The target was a helix-turn-helix DNA binding domain protein: MLCKLTTIKELDELPDGTTIEIEDRRGTRLYKEAGHWRSPTKTATQNMIAYVNVRRWGVTVIERGPSK

The starting binder was a nanobody, numbered here sequentially along its chain, as is the target: QVQLQESGGGLVQAGGSLRLSCAASGNTYSIDLMGWYRQAPGKERELVASIFSDGGIYYADSVKGRFTISRDNAKNTVYLQMNSLKPEDTAVYYCAAVVRLGGLSGRRGGDSEEYWGQGTQVTVSS

Folding the sequences together gives this model.
């Protein structure tokens, strides 16, 4: 069963290489790289998207990155 | 359906202060989060500070204790008070807002949509 997170602290504690899915209609996935949440289709980091979604609807960890 | 207009940028000496403003218009009741990003030449755009519709606040570590974000809900305006400015704070500062389209029930709601201002230049001289 996949882990659902609800706080910014939980997101900040995830290691680089982690993929999360936000609870929108399209199932948007973000990945953590160099300490930031990112989208493969956008050049700007997506930290605000991750943070608002985790606080309001929660996010699901799809794959946890290596090492903590 | 949200428009953002920044103001307050400029040139200031190190140690000085500036206050940025971002006025939101349009469908502002759907805004979940407003905040400020900055982009220095040759660097990626980074989140500086955010304020959530419920009043929660986030700061990047590099600005904690020096910058203060606030919101005037009556004016739909967010402010960034920047004190103790350093040359490394030099950047274009962008206001951003996140809305969630379609207040659907259940685990999946509408998609998040970002809106951006045009940016305002902050230059801190040594």
């Amino acid at each position: 069963m996949l882990c659902k997170l609800t706080t910014i602290k939980e997101l900040d504690e995830l290691p680089d290489g982690t993929t999360i899915e936000i609870e929108d209609r399209r199932g948007t996935r973000l990945y953590k790289e160099a300490g930031h949440w990112r989208s493969p289709t956008k050049t700007a980091t997506q930290n605000m998207i991750a943070y608002v979604n985790v606080r309001r609807w929660g996010v699901t960890v799809i794959e946890r990155g290596p090492s903590k | 359906q949200v428009q953002l207009q920044e103001s307050g940028g400029g040139l200031v000496q190190a140690g000085g202060s500036l206050r940025l403003s971002c006025a939101a218009s349009g469908n502002t009741y759907s805004i979940d989060l407003m905040g400020w990003y900055r982009q220095a030449p040759g660097k990626e755009r980074e989140l500086v500070a955010s304020i959530f519709s419920d009043g929660g606040i986030y700061y990047a570590d590099s600005v904690k204790g020096r910058f203060t974000i606030s919101r005037d809900n009556a004016k739909n305006t967010v402010y960034l008070q920047m004190n103790s400015l350093k040359p490394e704070d030099t950047a274009v500062y962008y206001c951003a807002a996140v809305v969630r389209l379609g207040g659907l029930s259940g685990r999946r709601g509408g998609d998040s949509e970002e809106y951006w201002g045009q940016g305002t230049q902050v230059t801190v001289s040594s």

The site centred on a helical stretch of the target, where Met48, Ile49, Tyr51 and Val52 offered a largely hydrophobic surface, followed by Arg55, Arg56 and Trp57. The nanobody met it with all three CDRs and part of its framework, while CDR3 also reached a charged loop around target Asp24 and Arg25. All structures and effects described here were computed, from predicted models assessed at the interface, and none was measured. Each step altered the best design so far, called the parent.

Step 1 made L33F and G35L in CDR1, and predicted affinity decreased sharply. Binder Leu33 had rested against target Met48 and Val52, with Gly35 just grazing Met48. The variant could not be placed reliably on the target. Both substitutions added bulk near Met48, so crowding was a plausible cause. The parent was kept.

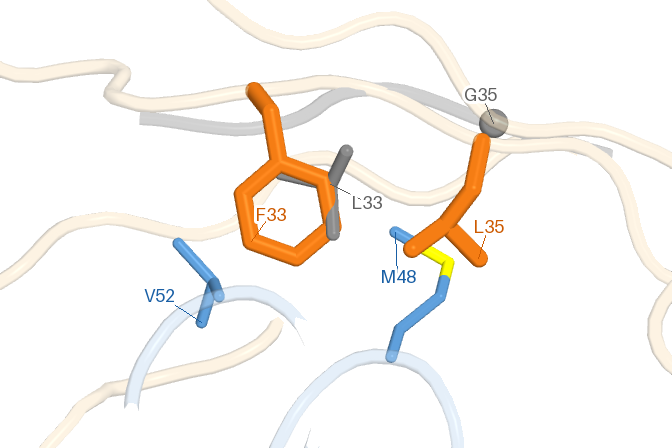
L33F and G35L laid onto the parent's pose near target Met48 and Val52, with old side chains gray, new ones orange and target residues blue. Here and below, any dashes link polar atoms that lie close in one sampled model; the description keeps to bonds found in a majority of the models.

Step 2 paired G56E in CDR2 with D111P in CDR3, leaving predicted affinity essentially unchanged. Binder Glu56 gained a salt bridge to target Arg55. Pro111 removed a negative charge near target Asp24, but gave up a hydrogen bond to the Arg25 backbone and a salt bridge to Arg26. Gains and losses may have cancelled, and neither substitution was retained.

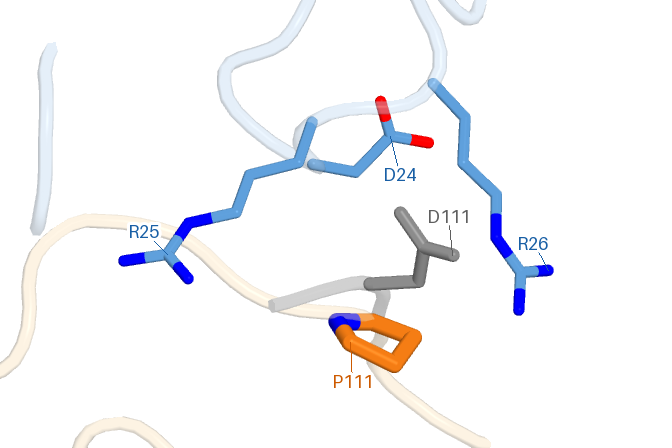
D111P beside target Asp24, Arg25 and Arg26.

In step 3, S112T and E114Q in CDR3 produced a large increase in predicted affinity. Binder Ser112 had made only glancing contacts, whereas Thr112 hydrogen-bonded to target Asn53 and packed against Trp57. Threonine keeps a hydroxyl and adds a methyl group, which suits neighbouring polar and aromatic partners. Binder Gln114 stayed against target Ile49 but lost the glutamate's salt bridge to Lys42, and framework Trp116 gained contact with target Ala44. The two substitutions could not be credited separately, and both entered the new parent.

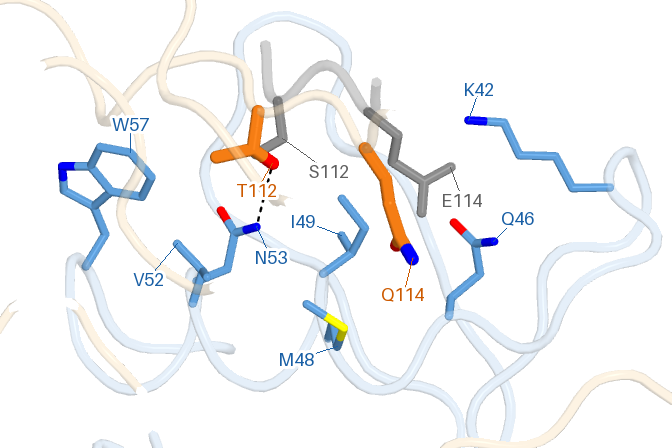
S112T and E114Q among target Lys42, Ile49, Asn53 and Trp57.

Step 4 introduced D32E in CDR1 and Y58R in CDR2, and predicted affinity increased. The longer binder Glu32 kept the salt bridge to target Arg56 and also packed against that side chain. Binder Tyr58 had leaned on target Tyr51; Arg58 did so too, while reaching Ile8 and forming a salt bridge with Asp12. Arginine can serve both purposes because its charge sits at the end of a long aliphatic stem. This variant became the parent.

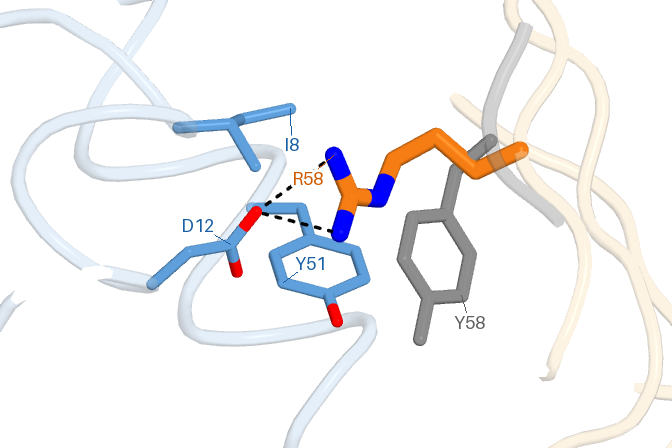
Y58R with target Ile8, Asp12 and Tyr51.

With F52L and R58E in CDR2, step 5 brought a steep decrease in predicted affinity. Binder Phe52 had touched target Ile8, Tyr51, Val52 and Arg55, but leucine retained only Arg55. Binder Glu58 lost both the packing on target Tyr51 and the salt bridge to Asp12, whose charge it now shared. Either change could have been costly, and the parent stayed.

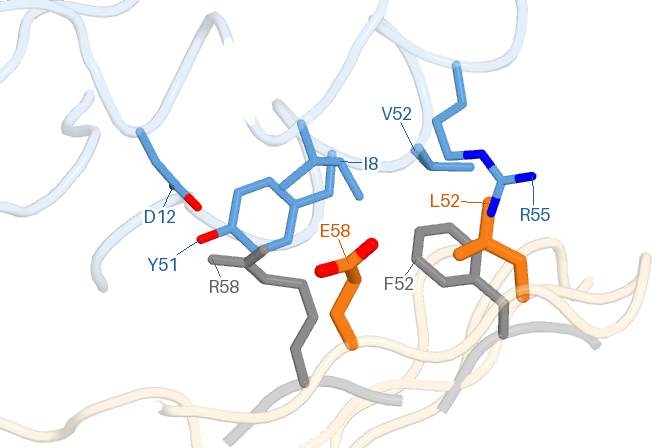
F52L and R58E facing target Ile8, Asp12, Tyr51, Val52 and Arg55.

Step 6 tried F52I and D54P in CDR2, which decreased predicted affinity. Binder Ile52, like leucine before it, packed only against target Arg55, and Pro54 could not replace the aspartate's salt bridge to that arginine. New framework contacts with target Thr45 apparently did not compensate. An aliphatic side chain again seemed unable to cover the surface that the phenyl ring had, and the variant was set aside.

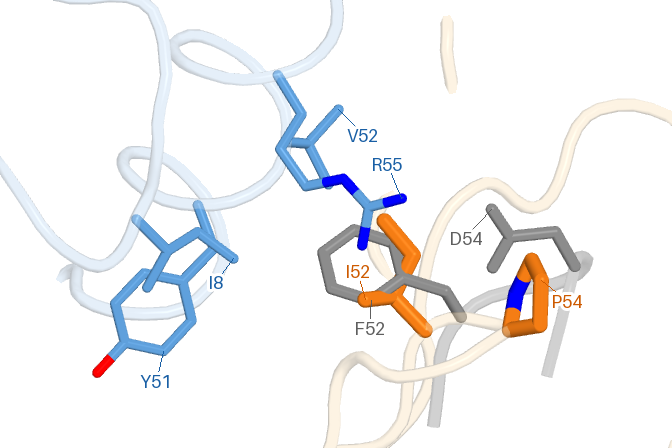
F52I and D54P near target Ile8, Tyr51, Val52 and Arg55.

Step 7 combined L33V in CDR1 with A96Y in CDR3, and predicted affinity decreased greatly. The shorter binder Val33 kept target Met48 and Val52 but no longer reached Tyr51. Binder Tyr96 packed against target Met48, as alanine had, so its ring found no additional partner. Elsewhere, binder Thr112 lost target Trp57. The large ring may have disturbed the fit, though the contacts did not clearly explain so large a drop. The parent was unchanged.

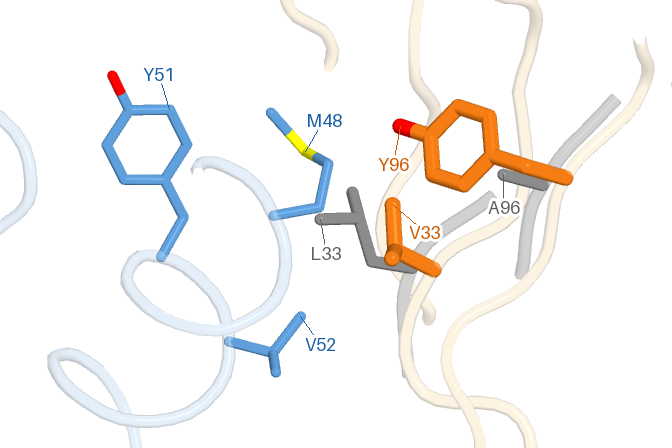
L33V and A96Y around target Met48, Tyr51 and Val52.

The substitutions of step 8, G35K in CDR1 and V98L in CDR3, caused a large decrease in predicted affinity. Binder Val98 had fitted against target Met48, Ile49 and Val52, but the variant yielded no dependable binding geometry. Lysine would bring both bulk and charge beside Met48, and even leucine might have overfilled the valine's place. Neither was carried forward.

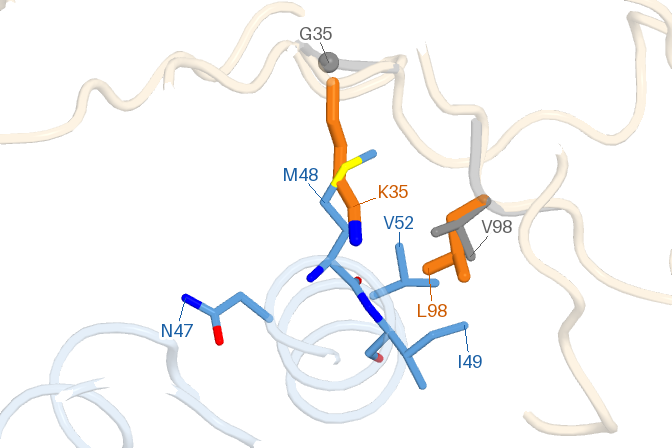
G35K and V98L laid onto the parent's pose, with target Asn47, Met48, Ile49 and Val52.

Step 9 tested G35R in CDR1 and Q114Y in CDR3; predicted affinity decreased heavily. Binder Gln114 had lain against target Ile49, but with the variant's placement uncertain, the tyrosine's contacts could not be read. Enlarging binder Gly35 was the feature shared with steps 1 and 8, which pointed to a lack of room there. The parent remained.

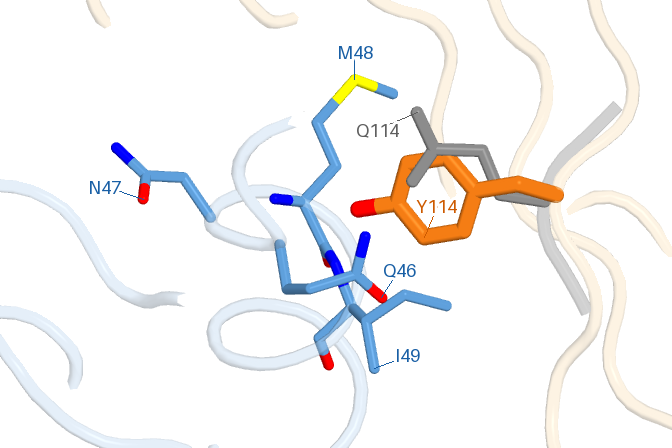
Q114Y laid onto the parent's pose, with target Gln46, Asn47, Met48 and Ile49.

Step 10 made E32D and R58Y, reversing step 4, along with L104D in CDR3, and predicted affinity decreased. Binder Asp32 held the salt bridge to target Arg56 without the extra packing, and Tyr58 lost target Ile8 and Asp12. Binder Leu104 had packed against target Arg25, whereas aspartate made no stable contact despite its complementary charge. The result agreed with step 4, and the parent was retained.

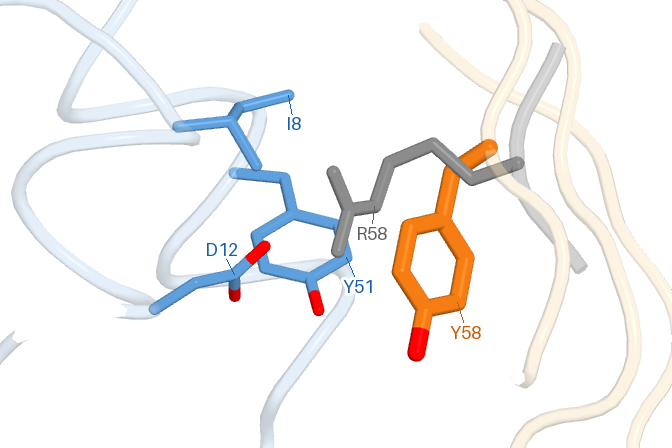
R58Y beside target Ile8, Asp12 and Tyr51.

For step 11, R58Y was joined by T112S and Q114M, giving a decrease in predicted affinity. This time binder Tyr58 touched both target Ile8 and Tyr51, but the salt bridge to Asp12 was again absent. Binder Ser112 lost the hydrogen bond to target Asn53 and the packing on Trp57. These losses probably outweighed the new contact between binder Met114 and target Met48, and the variant was dropped.

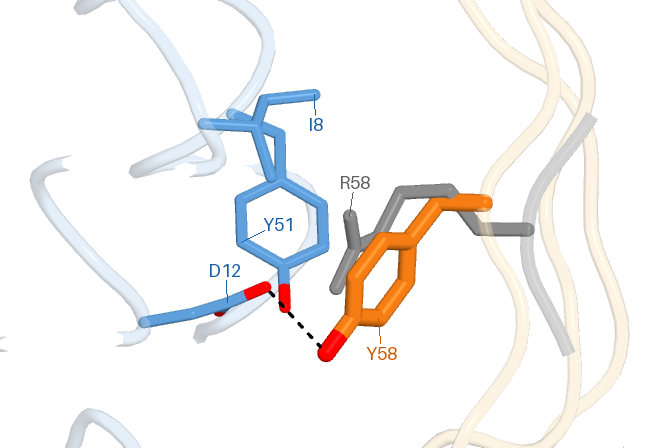
R58Y with target Ile8, Asp12 and Tyr51.

Step 12 brought together S50T in CDR2 with V98K and D111E in CDR3, and predicted affinity decreased drastically. Binder Ser50 had only brushed target Tyr51, and Asp111 had bonded to the backbone of target Arg25. No trustworthy complex emerged. The likeliest culprit was binder Lys98, a long, charged side chain aimed at hydrophobic target Met48, Ile49 and Val52, although it was not tested alone. The parent stood.

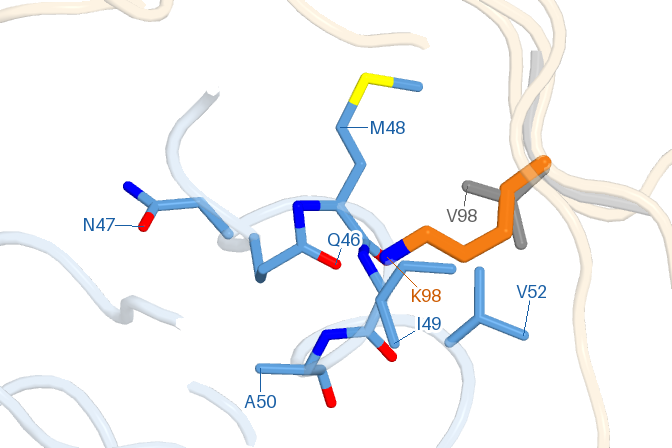
V98K laid onto the parent's pose, near target Met48, Ile49 and Val52.

In step 13, G35Y and D54S decreased predicted affinity by a wide margin. Serine could not preserve binder Asp54's salt bridge to target Arg55, and tyrosine put a ring beside target Met48. As with every earlier replacement of binder Gly35, whether aliphatic or charged, the binding mode was left unresolved, suggesting that size was the problem. Both substitutions were discarded.

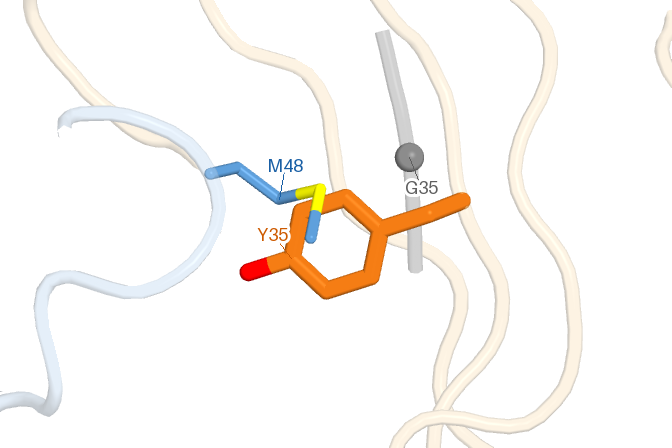
G35Y next to target Met48.

Step 14 coupled F52L with L104Y, and the decrease in predicted affinity was large. Binder Leu52 touched target Val52 and Arg55 but missed Ile8 and Tyr51. Binder Tyr104 left target Arg25 to hydrogen-bond with Arg56 and pack against Trp57, while binder Thr112 lost its own contact with that tryptophan. The new contacts may thus have come at the expense of existing ones. The parent was kept.

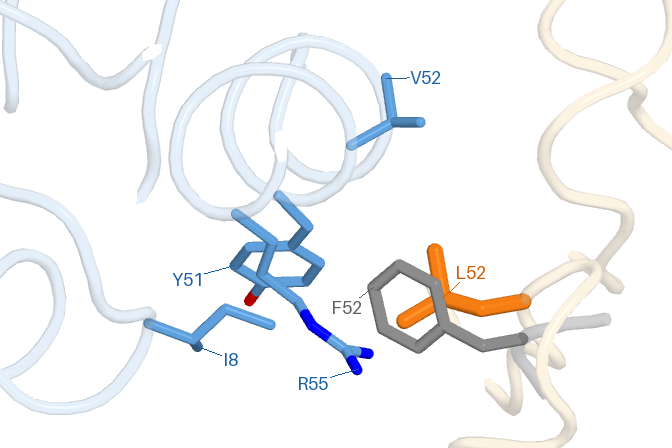
F52L facing target Ile8, Tyr51, Val52 and Arg55.

Step 15 made M34T, D54S and R100T, one in each CDR, and predicted affinity increased. Binder Arg100 had sat close to the like-charged target Arg56; threonine removed that pairing while still packing against Trp57, plausibly relieving repulsion. Binder Ser54 exchanged the salt bridge to target Arg55 for a hydrogen bond, and Thr34, like methionine, scarcely met target Met48. Since D54S was tolerated here, G35Y was the more likely cause of the result in step 13. All three substitutions passed into the new parent.

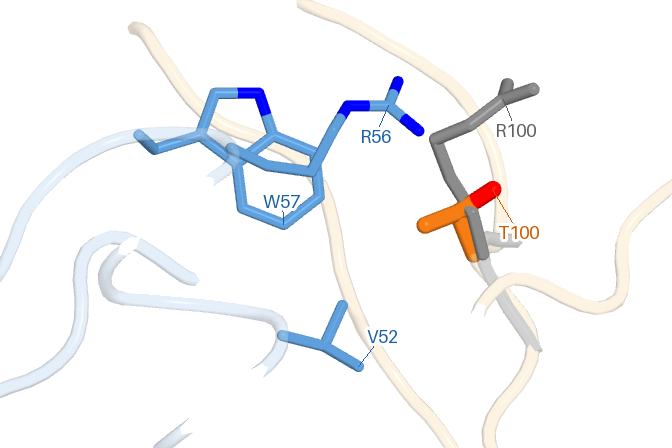
R100T beside target Val52, Arg56 and Trp57.

After T100V and S105G in CDR3, step 16 showed about the same predicted affinity. Binder Val100, similar in shape to threonine, kept target Trp57 and added contact with Arg56. Binder Gly105 lost only a marginal contact with target Arg25. The hydroxyl at position 100 therefore seemed dispensable, but with no gain the parent stayed.

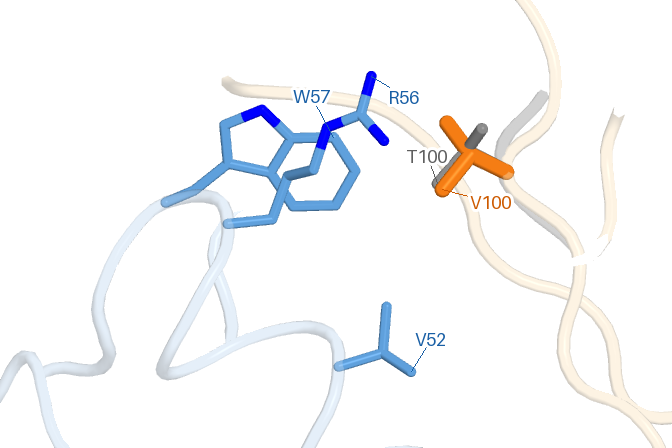
T100V with target Val52, Arg56 and Trp57.

Step 17 introduced F52W, T100Y and R107Y, and predicted affinity decreased sharply. Binder Tyr100 packed against target Arg56 and Trp57, and Tyr107 reached target Arg25, with which the arginine had made no lasting contact. However, binder Trp52 and Arg58 both missed target Ile8, and binder Ser54 lost its hydrogen bond to target Arg55. The larger indole may have displaced CDR2, although its effect was not isolated. The variant was not adopted.

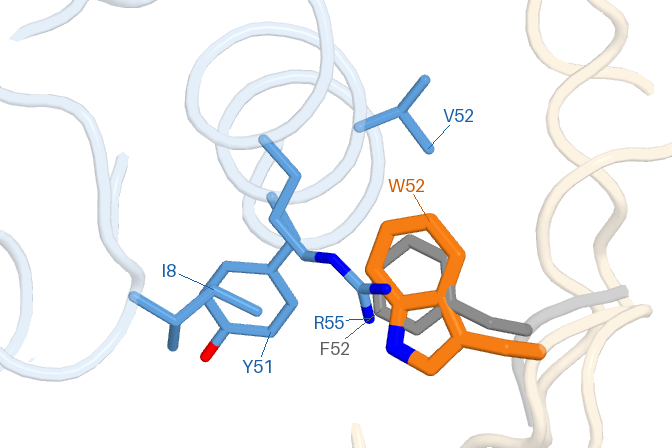
F52W near target Ile8, Tyr51, Val52 and Arg55.

The best design was the one from step 15, carrying D32E, M34T, D54S, Y58R, R100T, S112T and E114Q. Its interface was modelled with confidence, and its predicted affinity was far above that of the starting nanobody.

Its sequence was: QVQLQESGGGLVQAGGSLRLSCAASGNTYSIELTGWYRQAPGKERELVASIFSSGGIRYADSVKGRFTISRDNAKNTVYLQMNSLKPEDTAVYYCAAVVTLGGLSGRRGGDTEQYWGQGTQVTVSS

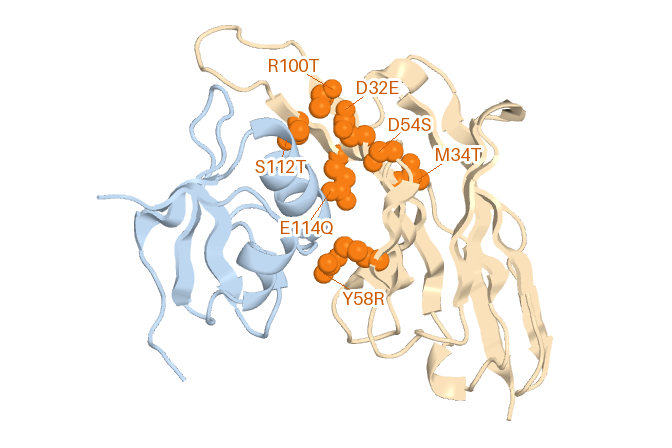
The final complex, with the target pale blue, the binder pale orange and side chains that differ from the start as orange spheres.

The predictions favored a close hydrophobic fit over target Met48, Ile49, Tyr51 and Val52, supplied by binder Leu33, Tyr37, Leu47, Ala96 and Val98, with Gly35 leaving room and Phe52 extending the contact to target Ile8 and Arg55. Around this core they favored binder Glu32 against target Arg56, Arg58 against target Asp12, and a hydrogen-bonding residue at binder position 54 for target Arg55. In CDR3, they favored a small, neutral side chain at position 100 beside target Trp57, Thr112 spanning target Asn53 and Trp57, and Gln114 against target Ile49.

Because substitutions always came in groups, the warnings rested on patterns. The predictions argued most consistently against enlarging binder Gly35 or replacing Phe52 or Arg58, and more tentatively against added bulk or charge at positions 96 and 98 or a positive side chain beside target Arg56.